A binder for this site on a plastocyanin/azurin family copper-binding protein from Halobacteria faces a mixed chemical problem. The surface is mostly loops, with nonpolar side chains lying among hydroxyls, backbone groups and charges. Covering the greasy parts must not leave polar groups without partners.

Target: MTGDLRFDPGEVAIDPGQQVTWVNESGVPHTASAYEEGIPDEASYFASGGYESEQAVRLSTSARGFLERGETYSYTFDVTGTYQYFCLPHEESGMVRRVIVE

Starting design, a 74-residue helical minibinder: DIEEDKRKMARWAEETIELMEEAMRRLKKGDKSAEQEIRELTFYMRFYLRNFLLLGMFKNYRYYRRELKKVLAQ

Predicted complex (target, then binder):
């Protein structure tokens, strides 16, 4: 099962154990980073680049988490719940997305 | 690699300025969707400018701050 998300769709619903793949098809780099308080308590943190916390994402000056055109990031969601995530450069424009695992 | 990250950040800033110039030309021709695109690209430029400062890339910061002001003044 592929849950390929374009950076424009606002949310996707999946079953536990399914994988979501983010694909950047735009001309600007994107990230996908979880809000630490916006995911289920039992869930692990996820972010493109493999950061382990929201603070690590926000403090980094690395290009590591940025997806250029054609690049992908994948994550498998095992814990049910709602996961809120954001694209760091677009956060202030209100671009907040969700994965719903049910 | 920090030097590769710096090169990417500078490249991304240049590409974003070029996209903003193109979007501004479309706005002048009446393409209203270009307004939102310019706002989104401006958020990107401010993000790059912040990183230039944090990475000590002061020449890039000064240059792209000027370029951003020029594009938005059109």
């Amino acid at each position: 099962m592929t849950g390929d998300l374009r950076f424009d769709p606002g949310e996707v619903a999946i079953d536990p154990g399914q994988q979501v793949t983010w694909v950047n098809e735009s001309g600007v780099p994107h990230t996908a980073s979880a809000y630490e308080e916006g995911i289920p308590d039992e869930a692990s943190y996820f972010a493109s680049g493999g950061y382990e916390s929201e603070q690590a994402v926000r403090l980094s000056t690395s290009a590591r988490g940025f997806l250029e055109r054609g690049e992908t990031y994948s994550y498998t969601f095992d814990v049910t719940g709602t996961y809120q995530y954001f694209c760091l450069p677009h956060e202030e424009s209100g671009m907040v997305r969700r994965v719903i695992v049910e | 690699d920090i030097e590769e990250d710096k090169r990417k950040m500078a490249r991304w800033a240049e590409e974003t300025i070029e996209l903003m110039e193109e979007a501004m030309r479309r706005l002048k021709k009446g393409d209203k969707s270009a307004e939102q695109e310019i706002r989104e690209l401006t958020f990107y430029m401010r993000f790059y400018l912040r990183n230039f400062l944090l990475l000590g890339m002061f020449k890039n910061y000064r240059y792209y701050r000027r370029e951003l002001k020029k594009v938005l003044a059109q």

All structures and outcomes here are computed, not measured. Each step changes binder residues in the incumbent, the best design so far, and is compared with it.

## Step 1: Positions 8, 54, 55

What does K8->Y + L54->I + L55->V do?

Result: Predicted binding is greatly reduced, with no reliable pose. K8 had a salt bridge to target E68, and both leucines lay against target T61. Lost charge or helix-straining beta branching could be responsible.

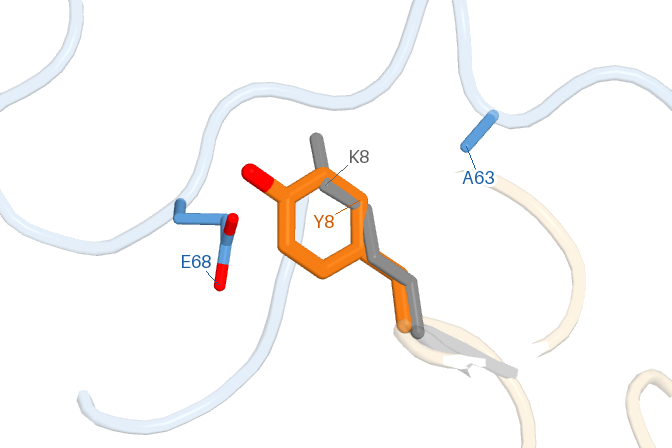
K8->Y overlaid on the earlier pose near target A63 and E68, with the old side chain gray, the new orange and target residues blue. In every panel, a dashed line is a polar contact in that particular model; a bond that most other predictions lack is treated as absent in the text.

## Step 2: Positions 5, 8, 41

How does D5->A + K8->I + L41->M fare?

Result: It is computed to be very unfavorable, and placement is uncertain. Alanine cannot make D5's hydrogen bonds to target S62 and A63, nor isoleucine K8's salt bridge. L41 only grazed target V28, so the polar losses are likelier causes.

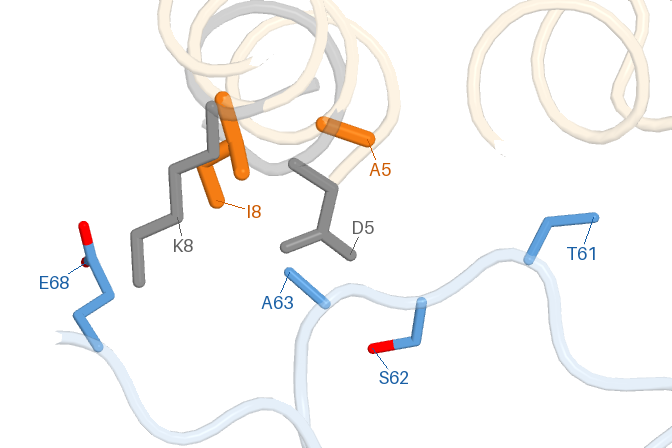
D5->A and K8->I overlaid on the earlier pose near target S62, A63 and E68.

## Step 3: Position 43

What follows from F43->N in helix 2?

Result: The modelled interface improves. The ring rested on target E92 and S93, whereas asparagine hydrogen-bonds to S93, probably a better match for this polar patch. N43 is kept.

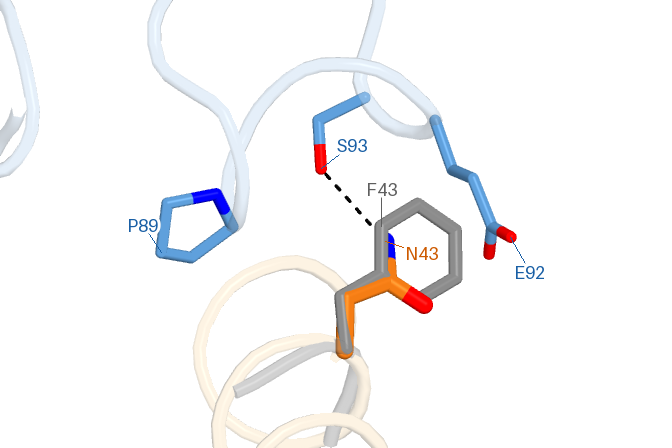
F43->N beside target E92 and S93.

## Step 4: Position 22

Does E22->D in helix 1 matter?

Result: Predicted binding is essentially unchanged. Neither acid makes a lasting target contact, and the incumbent stays.

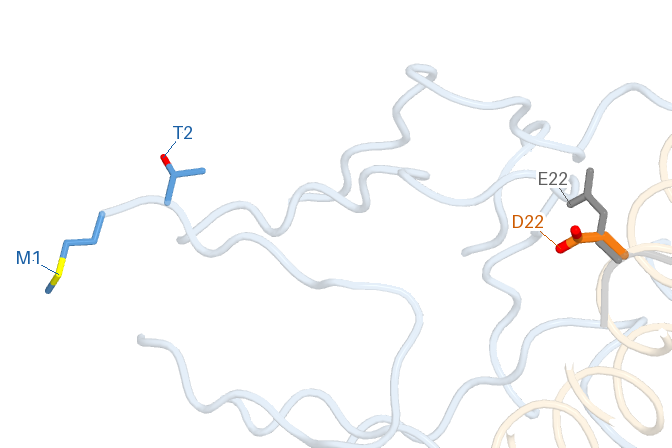
E22->D with target M1 and T2.

## Step 5: Positions 9, 26

What about M9->I + R26->H?

Result: The pair is predicted to be harmful. M9 brushed target T61 and S62, while isoleucine brushes only T61. Position 26 makes no steady contact either way, so contacts explain little.

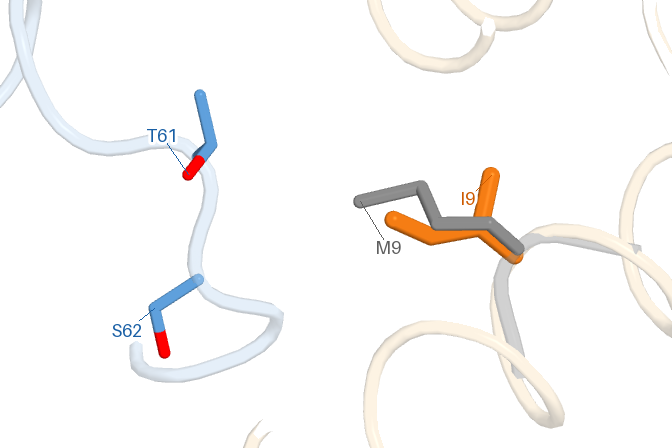
M9->I beside target T61 and S62.

## Step 6: Position 51

What is the effect of N51->D?

Result: The design is far less likely to bind, by the model, and has no dependable pose. N51 only skimmed target T61. Aspartate is similar in size, so its charge or the lost hydrogen-bond donor may be the cause.

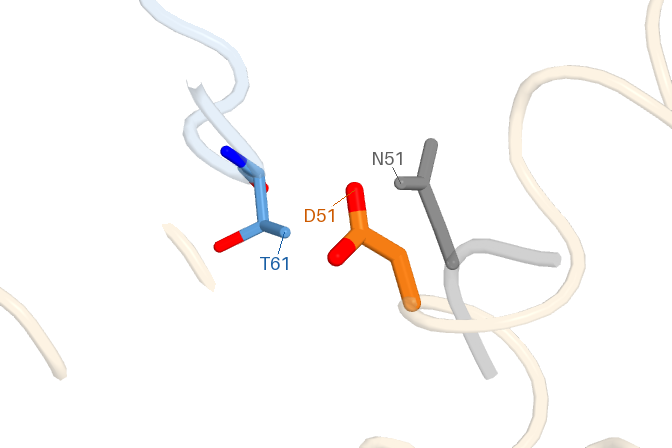
N51->D overlaid on the earlier pose near target T61.

## Step 7: Positions 5, 12, 40

Where does D5->Y + W12->L + E40->K lead?

Result: Predicted binding is sharply reduced, leaving the pose unresolved. The changes replace D5's hydrogen-bonding acid, shrink W12, which covered target P29, A63, F66 and E68, and reverse a charge beside target L5 and H90. Their effects cannot be separated.

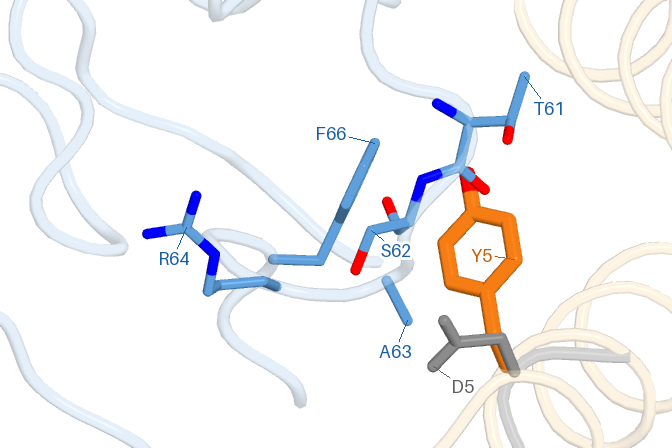
D5->Y overlaid on the earlier pose near target S62 and A63.

## Step 8: Positions 9, 55, 66

How does M9->W + L55->N + R66->K compare?

Result: It is computed to be favorable, and all three are kept. W9 packs against target F66 and hydrogen-bonds to target T61's backbone. N55 bonds to that backbone too, where leucine only packed. Binder position 66, in helix 3, makes no steady contact, and binder E40 leaves target H90. Satisfying the loop's backbone plausibly helps, though neither bond is tested alone.

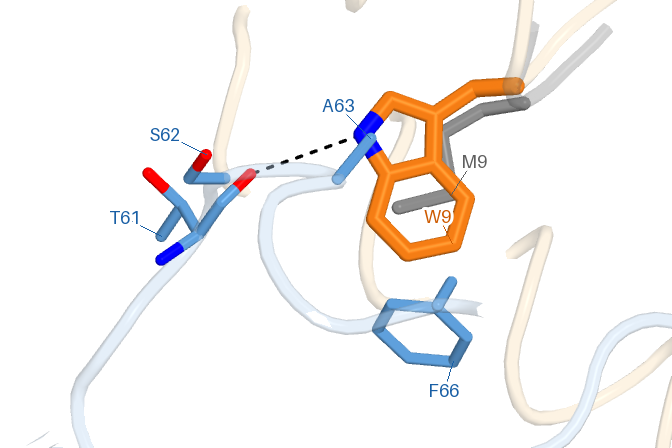
M9->W beside target T61, S62 and F66.

## Step 9: Position 24

What does M24->K do in helix 1?

Result: It is predicted to be harmless but no real gain. Neither residue engages the target, and M24 stays.

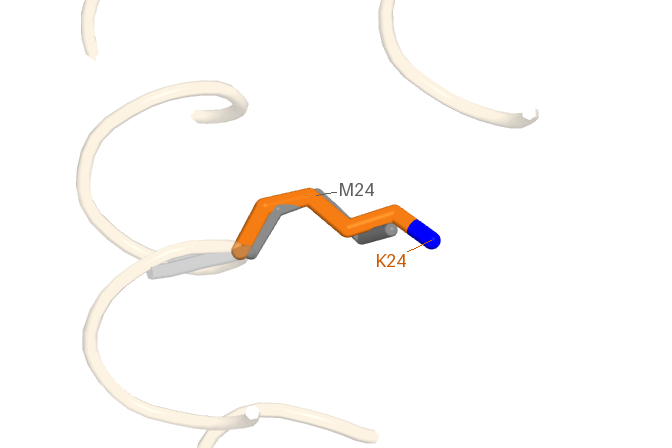
M24->K, with no target residue close enough to draw.

## Step 10: Position 12

What happens with W12->L alone?

Result: The modelled interface deteriorates. Leucine still meets target P29, F66 and E68, but loses target A63 and the hydrogen bond to E68. Binder K8 gains backbone bonds to target A63 and F66, while other packing slips. Tryptophan's breadth and ring NH both seem useful.

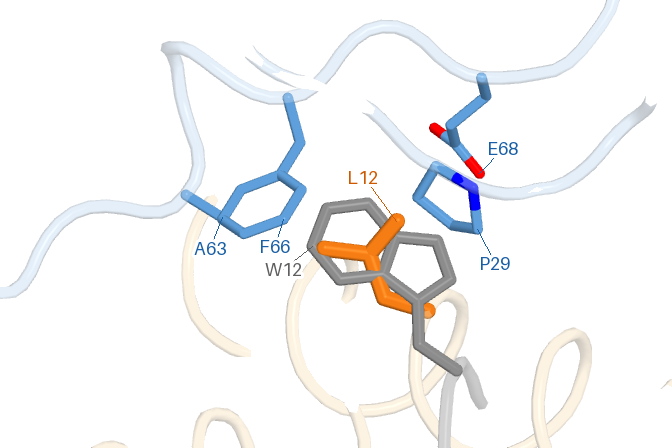
W12->L among target P29, A63, F66 and E68.

## Step 11: Positions 44, 46

How does Y44->L + R46->K turn out?

Result: Predicted binding is improved, and both carry forward. Leucine retains packing on target V28, P89 and H90, giving up tyrosine's hydrogen bonds to target P29 and H90. Position 46 has no steady contact. A compact nonpolar group may fit better, though the contacts alone do not explain the gain.

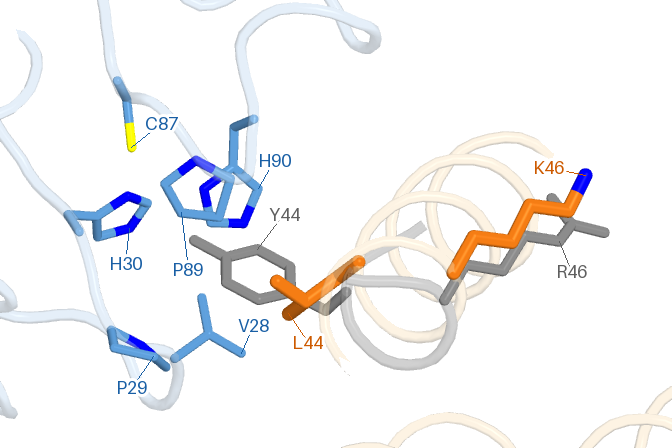
Y44->L and R46->K, with target V28, P29, P89 and H90.

## Step 12: Positions 41, 54

What comes of L41->N + L54->K?

Result: This design is more likely to bind, by the model, and becomes the incumbent. Contacts hardly differ: N41 grazes target V28, and K54 lies against target T61. Polar groups may suit these margins, with lysine's carbon chain still providing packing.

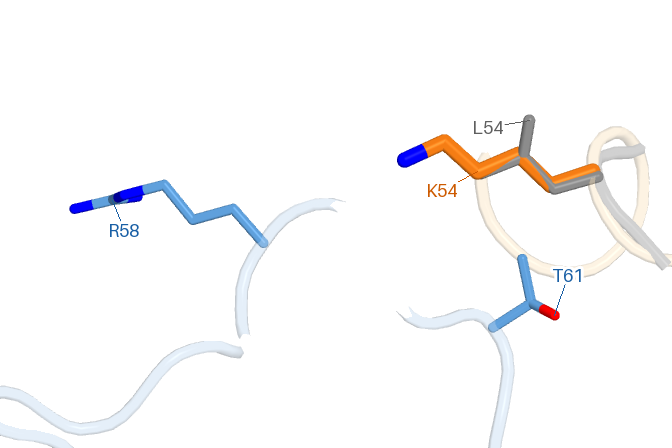
L54->K near target R58 and T61.

## Step 13: Positions 11, 39, 43

What does R11->K + R39->K + N43->P do?

Result: It is computed to be unfavorable. K11 preserves the salt bridge to target E68, and position 39 makes no steady contact. Proline loses the hydrogen bond to target S93 and may distort helix 2, making it the leading suspect.

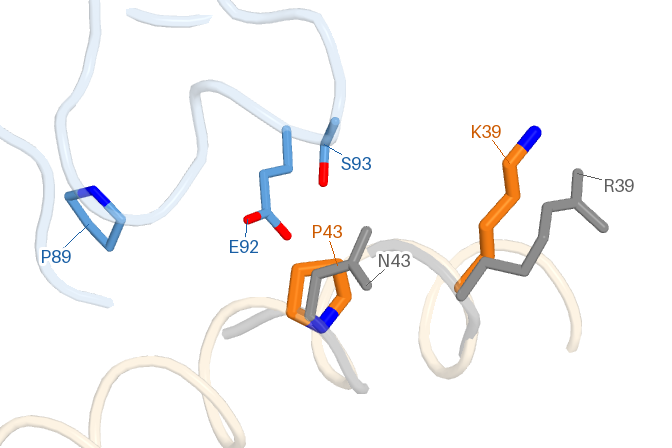
N43->P and R39->K, with target P89, E92 and S93.

## Step 14: Positions 12, 50

How does W12->K + R50->K fare?

Result: It is predicted to be very harmful, and no trustworthy pose emerges. Lysine lacks W12's broad ring, and at 50 it may not reproduce arginine's salt bridge to target E92. Either could matter.

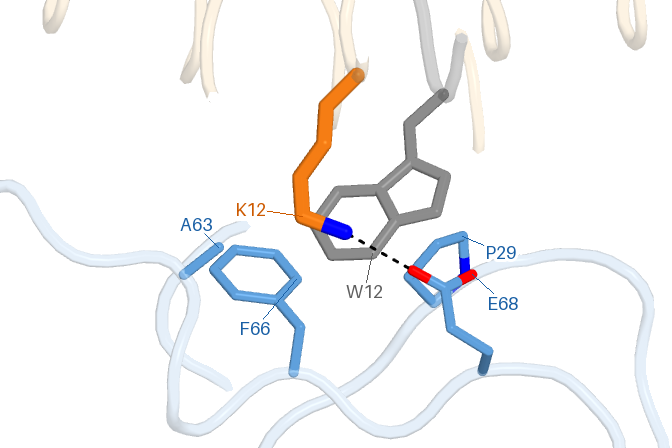
W12->K near target P29, A63, F66 and E68.

## Step 15: Positions 12, 40, 54

What follows from W12->Y + E40->S + K54->T?

Result: The modelled interface deteriorates markedly. Y12 keeps the hydrogen bond to target E68 but misses target A63. S40 bonds to target S93, while T54 scarcely reaches target T61. Binder D5 and N55 lose their bonds to the target backbone, suggesting a looser hold on that loop.

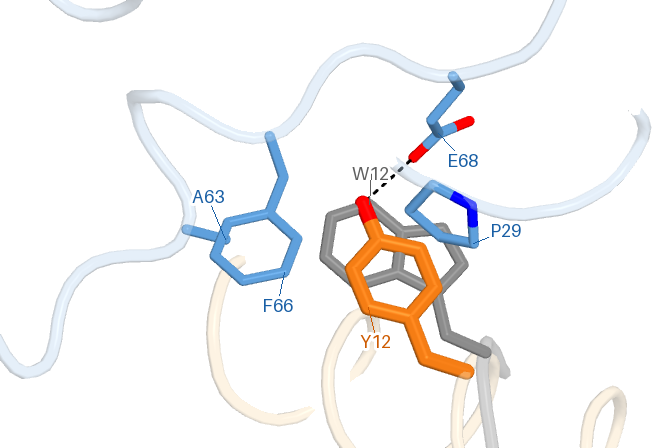
W12->Y among target P29, A63, F66 and E68.

## Step 16: Positions 40, 44

What is the effect of E40->D + L44->M?

Result: Predicted binding is much reduced. The shorter acid only brushes target S93, where glutamate packed, and methionine trades target V28 for P29. Binder D5 also loses packing on target S62. Reach and shape may matter even when chemistry is conserved.

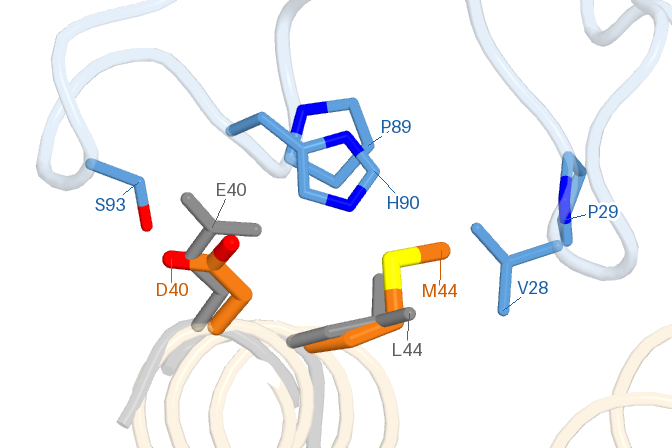
L44->M and E40->D, with target V28, P29, H90 and S93.

## Step 17: Positions 48, 54

What about Y48->V + K54->L?

Result: The design is much less likely to bind, by the model. Valine loses a light touch on target P29, while L54 still packs on target T61. Binder W9 loses its bond to T61's backbone and its packing on target S62. Earlier incumbents had L54, so Y48 may have a supporting role.

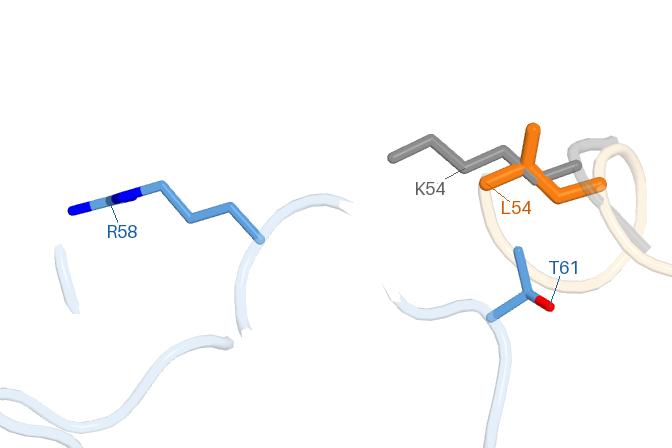
K54->L near target R58 and T61.

## Step 18: Positions 12, 40, 47

Where does W12->R + E40->Q + F47->A lead?

Result: It is computed to be strongly unfavorable, with no settled pose. E40's charge goes, along with W12's ring and the F47 ring that covered target F66, L88 and P89. Losing both aromatics probably strips much of the nonpolar contact.

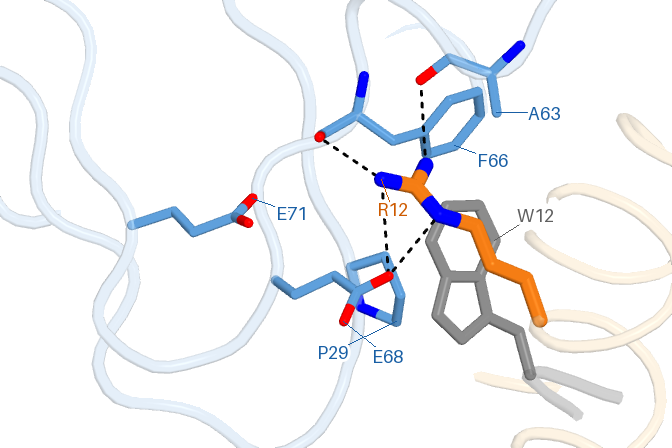
W12->R near target P29, A63, F66 and E68.

## What the target wants

The best design comes from step 12 and carries M9->W + L41->N + F43->N + Y44->L + R46->K + L54->K + L55->N + R66->K. It has a confident modelled interface and is predicted to bind far better than the start.

Final design: DIEEDKRKWARWAEETIELMEEAMRRLKKGDKSAEQEIRENTNLMKFYLRNFLKNGMFKNYRYYRKELKKVLAQ

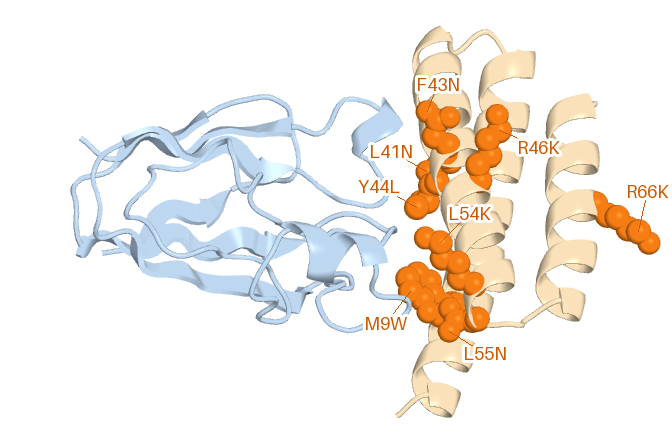
The final complex, with the target pale blue, the binder pale orange and changed side chains as orange spheres.

The predictions favor a nonpolar center: binder W9, W12 and F47 around target F66, and a compact L44 against target V28, P89 and H90. Of these, only W12 is tested alone.

Around that center they favor matched polar groups. Binder D5 bonds to target S62 and A63, W9 and N55 to target T61's backbone, and N43 to target S93. Binder R11 and R50 pair with target E68 and E92, while the long binder E40 and K54 rest on target S93 and T61.

They argue against leucine at binder position 12, phenylalanine at 43 and aspartate at 51. Less certainly, because other changes came along, they disfavor proline at 43, shorter side chains at 40, and replacing binder D5, K8, F47 or Y48.